# Fitting a helical minibinder to a bacterial regulatory protein

The starting design is a 91-residue minibinder with three helices. Helix 1 lies along the target, a regulatory protein from Pseudomonadota, while helix 2 covers a neighboring loop and the start of a target helix. Helix 3 reaches the edge of the interface. All structures and binding effects described here are computed, and none is measured.

Target sequence: MSTAADYRLINDQFVDMTFITQLTGLTDKWFYKLIQLGEFPKPIKLGRRSRWLQSEVETWLQQRIDQSRQ

Starting binder sequence: EAEERAAAEARRVKRMLEIQIGAFLAVARALAKGGTDDEMRELIAVAERSNRRNKAMVEEFRERTGADISELDALIARMDRLLEEEKRKLQ

Along helix 1, the binder's I19, A23, A26 and V27 meet a largely nonpolar target surface that includes L23, T24, W30, L34 and W60. From helix 2, the binder's L43 rests against the target's L26 and W30. Hydrogen bonds and salt bridges surround this patch. Each variant below is built from the best design so far, called the baseline, and compared with it.

## The contact face of helix 1

The A23->K change is predicted to hurt binding badly. In the baseline, this small binder alanine sits against the target's T24. The lysine variant cannot be placed on the target with confidence, so its contacts are unknown. A long, charged side chain is probably hard to accommodate in such nonpolar surroundings.

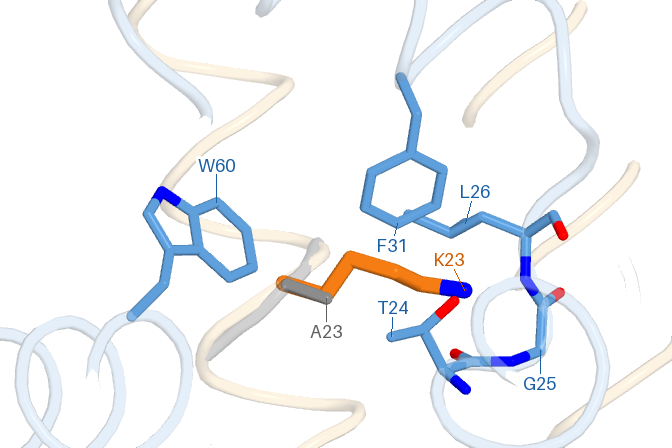
A23->K laid onto the baseline's pose near target T24, F31 and W60, with the old side chain gray, the new one orange and target residues blue. Here and below, any dashes link polar atoms that lie close in one sampled model; the text goes by what most predictions agree on, which may be fewer bonds.

The prediction is that R15->K with E18->D leaves binding about unchanged. On helix 1, lysine gives up the hydrogen bond that R15 makes to the target's Q62. Aspartate keeps both of glutamate's contacts, touching target I65 and forming a salt bridge with target R69, although the binder's K14 now brings a like charge near that arginine. The Q62 bond seems dispensable in this combination, and the baseline stays.

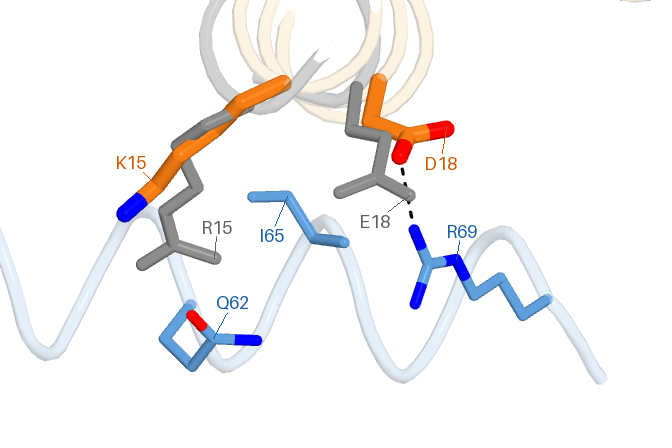
R15->K and E18->D beside target Q62, I65 and R69.

For A23->L, the computed verdict is a loss. Leucine trades alanine's contact with target T24 for target L26 and W60. Nearby, binder I19 loses target L23, and binder Q20 stops resting on T24. Leucine is suitably nonpolar, but its length may push the neighboring turn of the helix out of position.

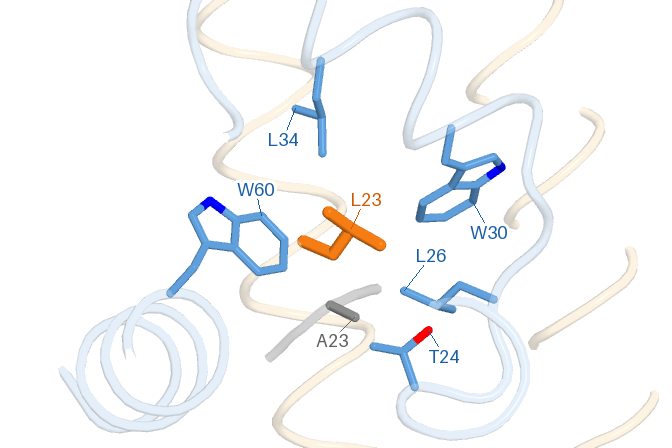
A23->L among target T24, L26 and W60.

Introduced into the binder, V27->K compromises predicted affinity. One turn along from position 23, valine nestles against the target's W30 and L34. No reliable bound arrangement emerges for lysine. The likely cost is replacing a compact hydrophobic group with a charge that needs water or a polar partner.

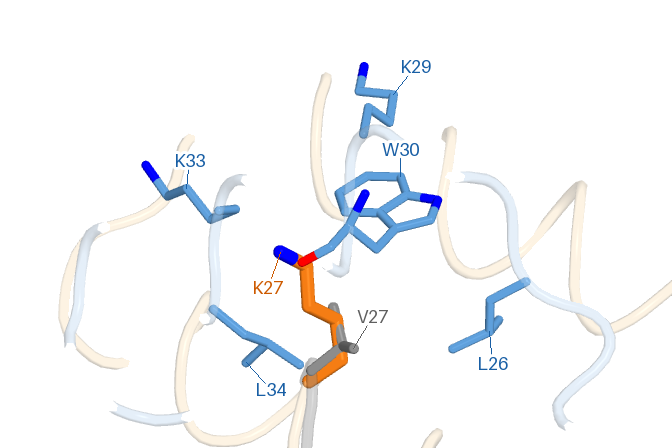
V27->K laid onto the baseline's pose, near target W30, K33 and L34.

## Helix 2 and the far end of helix 1

Modelled affinity following A23->Y and V46->N turns out far lower. The baseline has A23 against target T24 and, on helix 2, V46 against target L26 and T27. The variant's placement is uncertain. Crowding by tyrosine would agree with the leucine result, but the effects of the two edits cannot be separated.

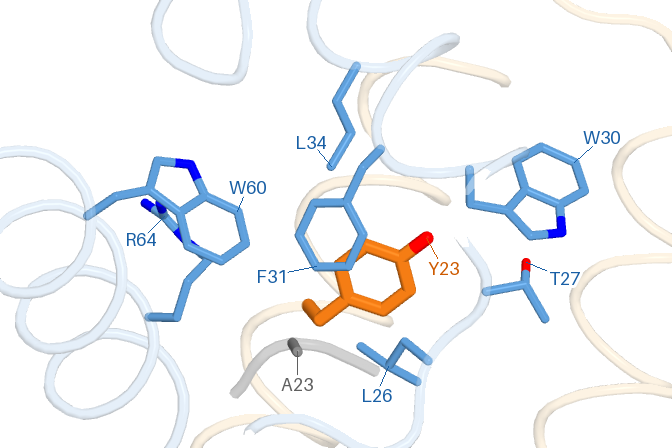
A23->Y with target L26, F31 and W60.

With E42->Y installed, the design is expected to be an inferior binder. This helix 2 glutamate lies against the target's K29 and W30 and forms a salt bridge with the lysine. Tyrosine lacks the negative charge for that pairing, which may explain the loss, though the model offers no dependable complex to inspect.

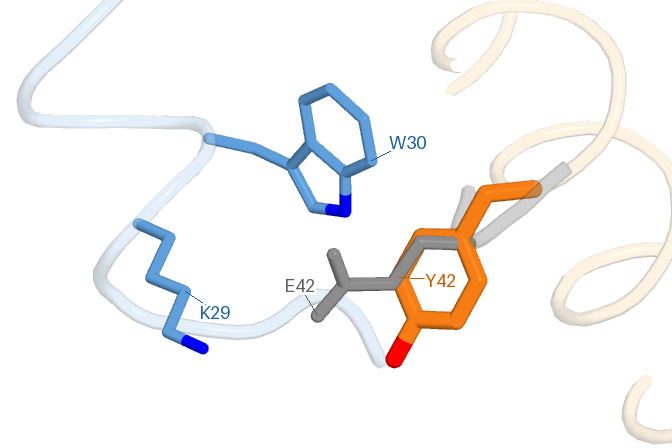
E42->Y next to target K29 and W30.

The A30->F change hurts predicted binding. Alanine, late in helix 1, only grazes the target's L34 and L37, whereas phenylalanine presses against both and against target K33. Meanwhile, binder V27 loses L34, and binder R78 on helix 3 loses its hydrogen bond to the backbone of target S68. The ring appears to gain local contact at the expense of the wider fit.

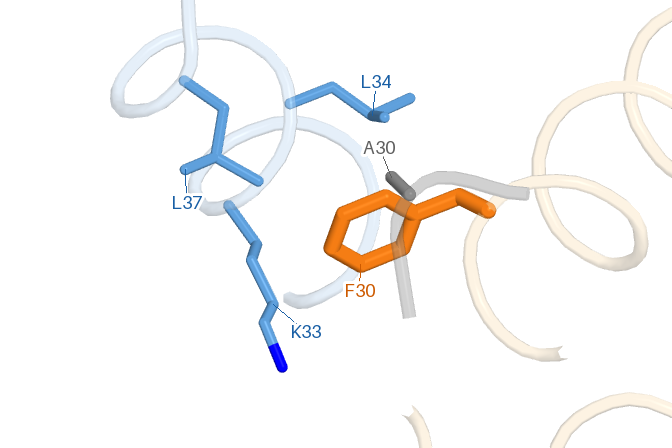
A30->F beside target K33, L34 and L37.

The expectation is that Q20->N with A30->W weakens binding. In the baseline, Q20 on helix 1 touches target T24 and hydrogen-bonds to the backbone of target L23, while A30 makes only glancing contact. The variant has no trustworthy placement. Asparagine may be too short, tryptophan too bulky, or both.

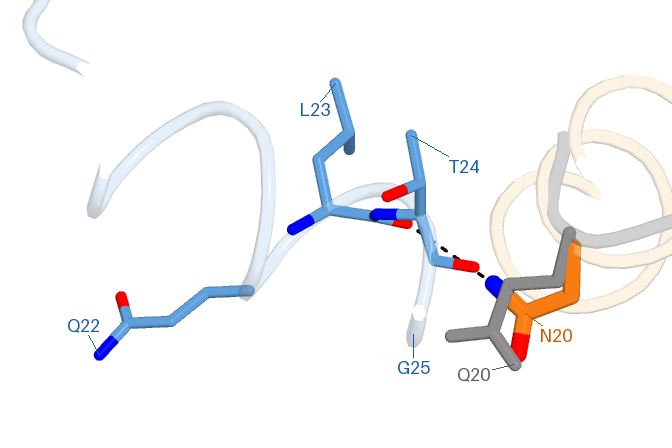
Q20->N near target Q22, L23 and T24.

For E42->A, the modelled verdict is a loss. Alanine still touches the target's W30, but both the packing and the salt bridge with target K29 disappear. With a large and a small uncharged replacement each falling short, the charge pair looks like the useful feature of this position.

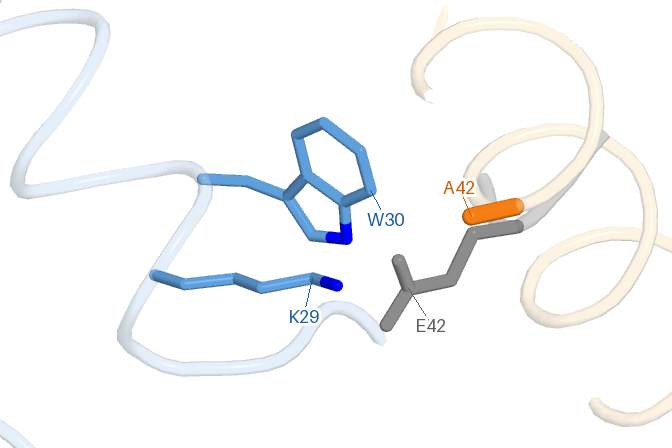
E42->A beside target K29 and W30.

## Polar contacts along helix 1

Introduced into the binder, Q20->R gives a greatly improved predicted affinity. Arginine keeps glutamine's contact with target T24 and its hydrogen bond to the backbone of target L23, and adds one to the backbone of target Q22. These residues close a target helix, where exposed carbonyl oxygens generally welcome a positively charged hydrogen-bond donor. Arginine plausibly caps that helix end. This variant becomes the baseline.

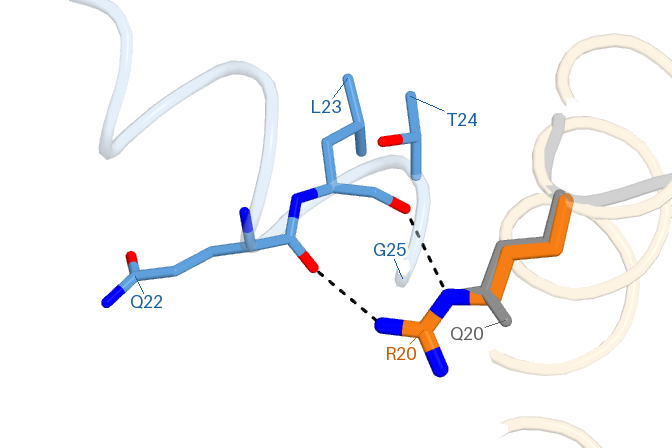
Q20->R alongside target Q22, L23, T24 and G25.

Computed affinity following R29->P turns out far lower. The binder's R29 hydrogen-bonds to target Q67, while proline makes no lasting contact. Binder I19 also loses target T24, and binder V27 picks up target L26. Proline lacks the backbone NH that a helix relies on, so distortion of helix 1 may matter more than the missing side-chain bond.

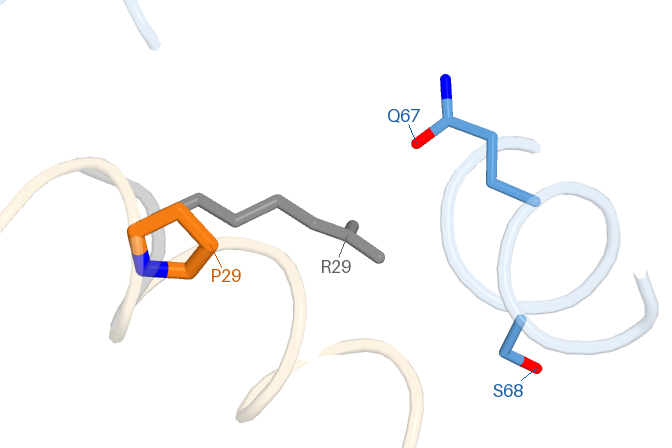
R29->P near target Q67 and S68.

With R20->E installed, the design is predicted to be a far inferior binder. Glutamate gives up the backbone bonds to target Q22 and L23 and the contact with T24, lying against target L26 instead. Helix 2 suffers too: binder E39 loses its salt bridge to target K33, and binder E42 and V46 stop packing against target K29 and L26, respectively. Binder A30 now meets the target's E39. A carboxylate cannot donate hydrogen bonds to carbonyls, and without that anchor the binder seems to shift. R20 stays.

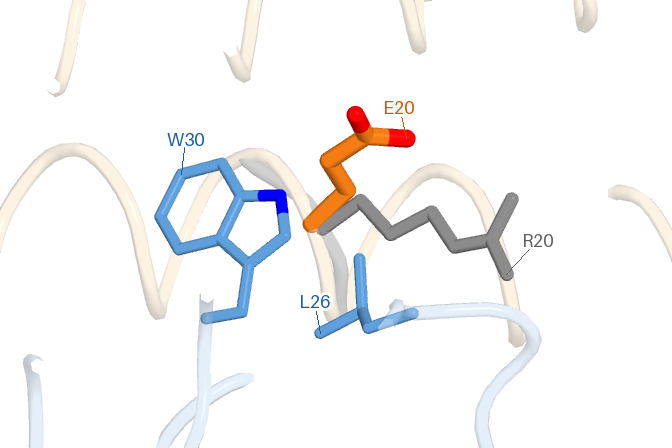
R20->E near target L26 and W30, with the old binder laid onto the new pose.

## Around the target's W30 and F31

Together, the G34->H and V46->D changes help predicted binding. At the end of helix 1, histidine rests on target L37, replacing glycine's backbone hydrogen bond to target K33. On helix 2, aspartate exchanges valine's contact with target L26 for hydrogen bonds to target T27 and W30, whose hydroxyl and indole NH are natural partners for a carboxylate. Either edit or both could supply the gain, and both enter the baseline.

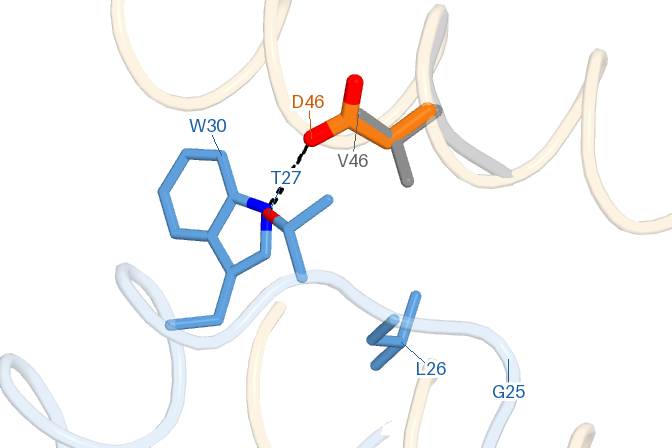
V46->D among target L26, T27 and W30.

The prediction is that A23->V strengthens binding. Valine retains alanine's contact with target T24 and also reaches target F31 and W60, although binder I19 lets go of T24. Its short, branched side chain seems to fill space that alanine leaves empty. Leucine, tried on an earlier baseline, may simply extend too far. V23 is carried forward.

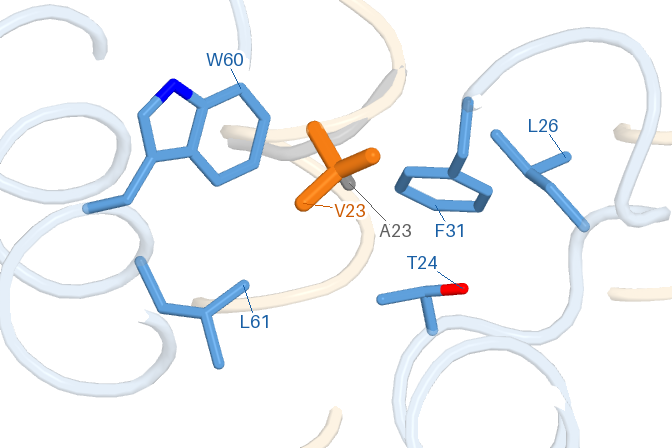
A23->V among target T24, F31 and W60.

For V23->E with E39->W, the computed verdict is a large loss. The pair removes valine from its place against target T24, F31 and W60, along with a helix 2 glutamate that touches target W30 and pairs with target K33. The resulting complex is too uncertain to read. Burying a charge at position 23 is a reasonable suspect, given the lysine result, but tryptophan may contribute.

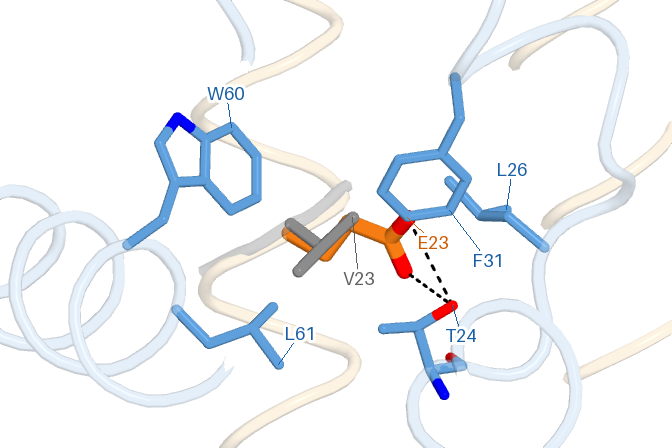
V23->E with target T24, F31 and W60.

Introduced into the binder, E39->Q roughly conserves predicted affinity. Glutamine has much the same shape as glutamate and still lies against target W30, but it loses the salt bridge to target K33. That charge pair apparently contributes little, in contrast to the one at binder position 42. The baseline keeps its glutamate.

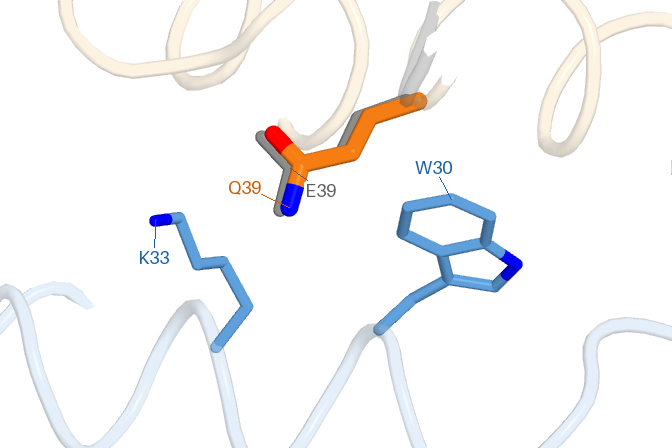
Binder E39->Q beside target W30 and K33.

## Outside the interface and along its rim

Modelled affinity following A45->G and D73->L turns out essentially unchanged. These binder positions, on helices 2 and 3, have no consistent contact with the target before or after editing. That fits the neutral result, although glycine generally makes a helix less stable. Neither edit is kept.

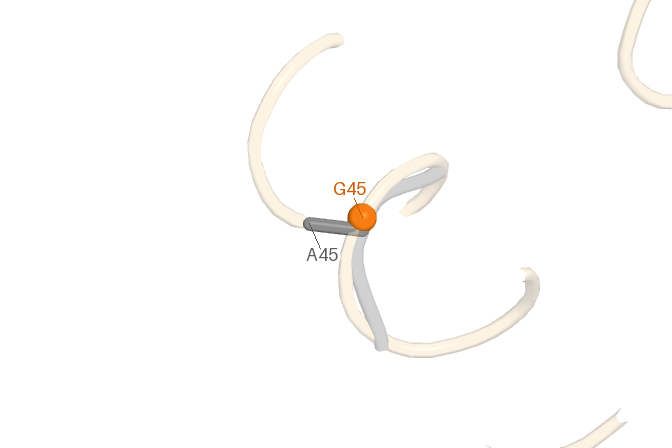
A45->G, with no target residue close enough to draw.

With R20->W and S50->H installed, the design is expected to be a far inferior binder. Tryptophan lies against target G25 and L26, giving up arginine's contact with target T24 and its backbone bonds to Q22 and L23. On helix 2, histidine touches G25 as serine does, while binder D46 loses its bond to target T27. Losing the helix cap would fit the R20->E result, but histidine's share is unknown.

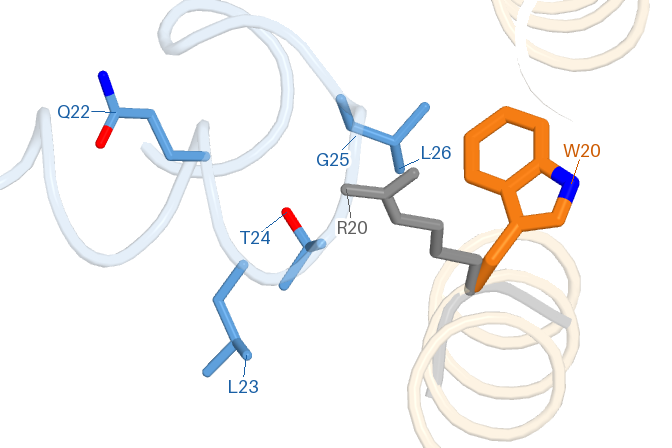
R20->W near target Q22, L23, G25 and L26.

The A26->W change is about neutral for predicted binding. On helix 1, tryptophan keeps alanine's contacts with target W60 and R64, extends to the target's L34, E39 and Q67, and hydrogen-bonds to the backbone of that E39. Binder V23 also gains contact with R64. The contacts do not explain why this brings no benefit, and the baseline keeps alanine.

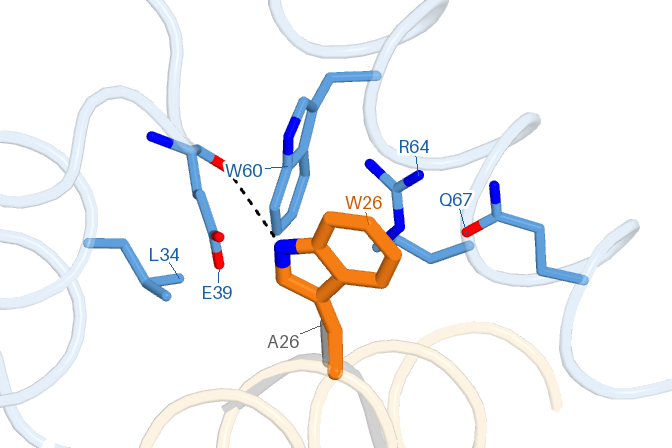
A26->W among target L34, E39, W60, R64 and Q67.

## The whole interface

The best design carries Q20->R, A23->V, G34->H and V46->D. It is predicted to bind far better than the start, and its interface is modelled with confidence.

Final binder sequence: EAEERAAAEARRVKRMLEIRIGVFLAVARALAKHGTDDEMRELIADAERSNRRNKAMVEEFRERTGADISELDALIARMDRLLEEEKRKLQ

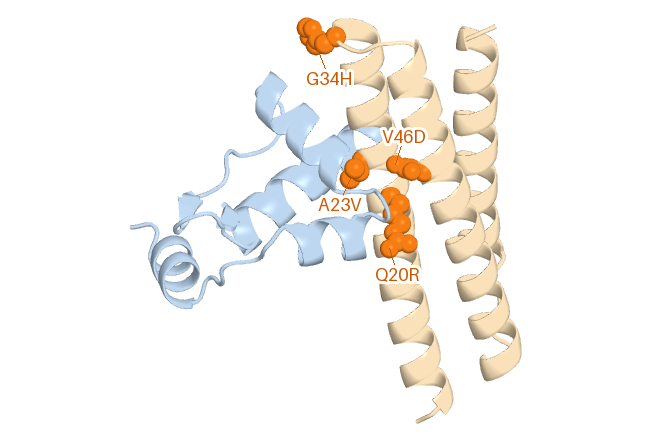
The final complex, with the target pale blue, the binder pale orange and the side chains that differ from the start as orange spheres.

The predictions favor an unbroken helix 1 with arginine at binder position 20, donating hydrogen bonds to the backbone of target Q22 and L23. Next to it, they favor compact nonpolar side chains: valine at 23 against target T24, F31 and W60, and valine at 27 against target W30 and L34. On helix 2, they favor glutamate at 42, paired with target K29. Aspartate at 46, bonding to target T27 and W30, is favored jointly with histidine at 34 against target L37.

The binder's charge at 39 appears optional, and position 26 accepts alanine or tryptophan. The paired edits at 15 and 18, and at 45 and 73, make little predicted difference. The predictions argue against an acid at 20, charged or oversized side chains at 23, lysine at 27, proline at 29, large aromatic rings at 30 and removing the charge at 42. Extra contact alone is a poor guide on this target, so check whether a new side chain lets the rest of the interface stay in place.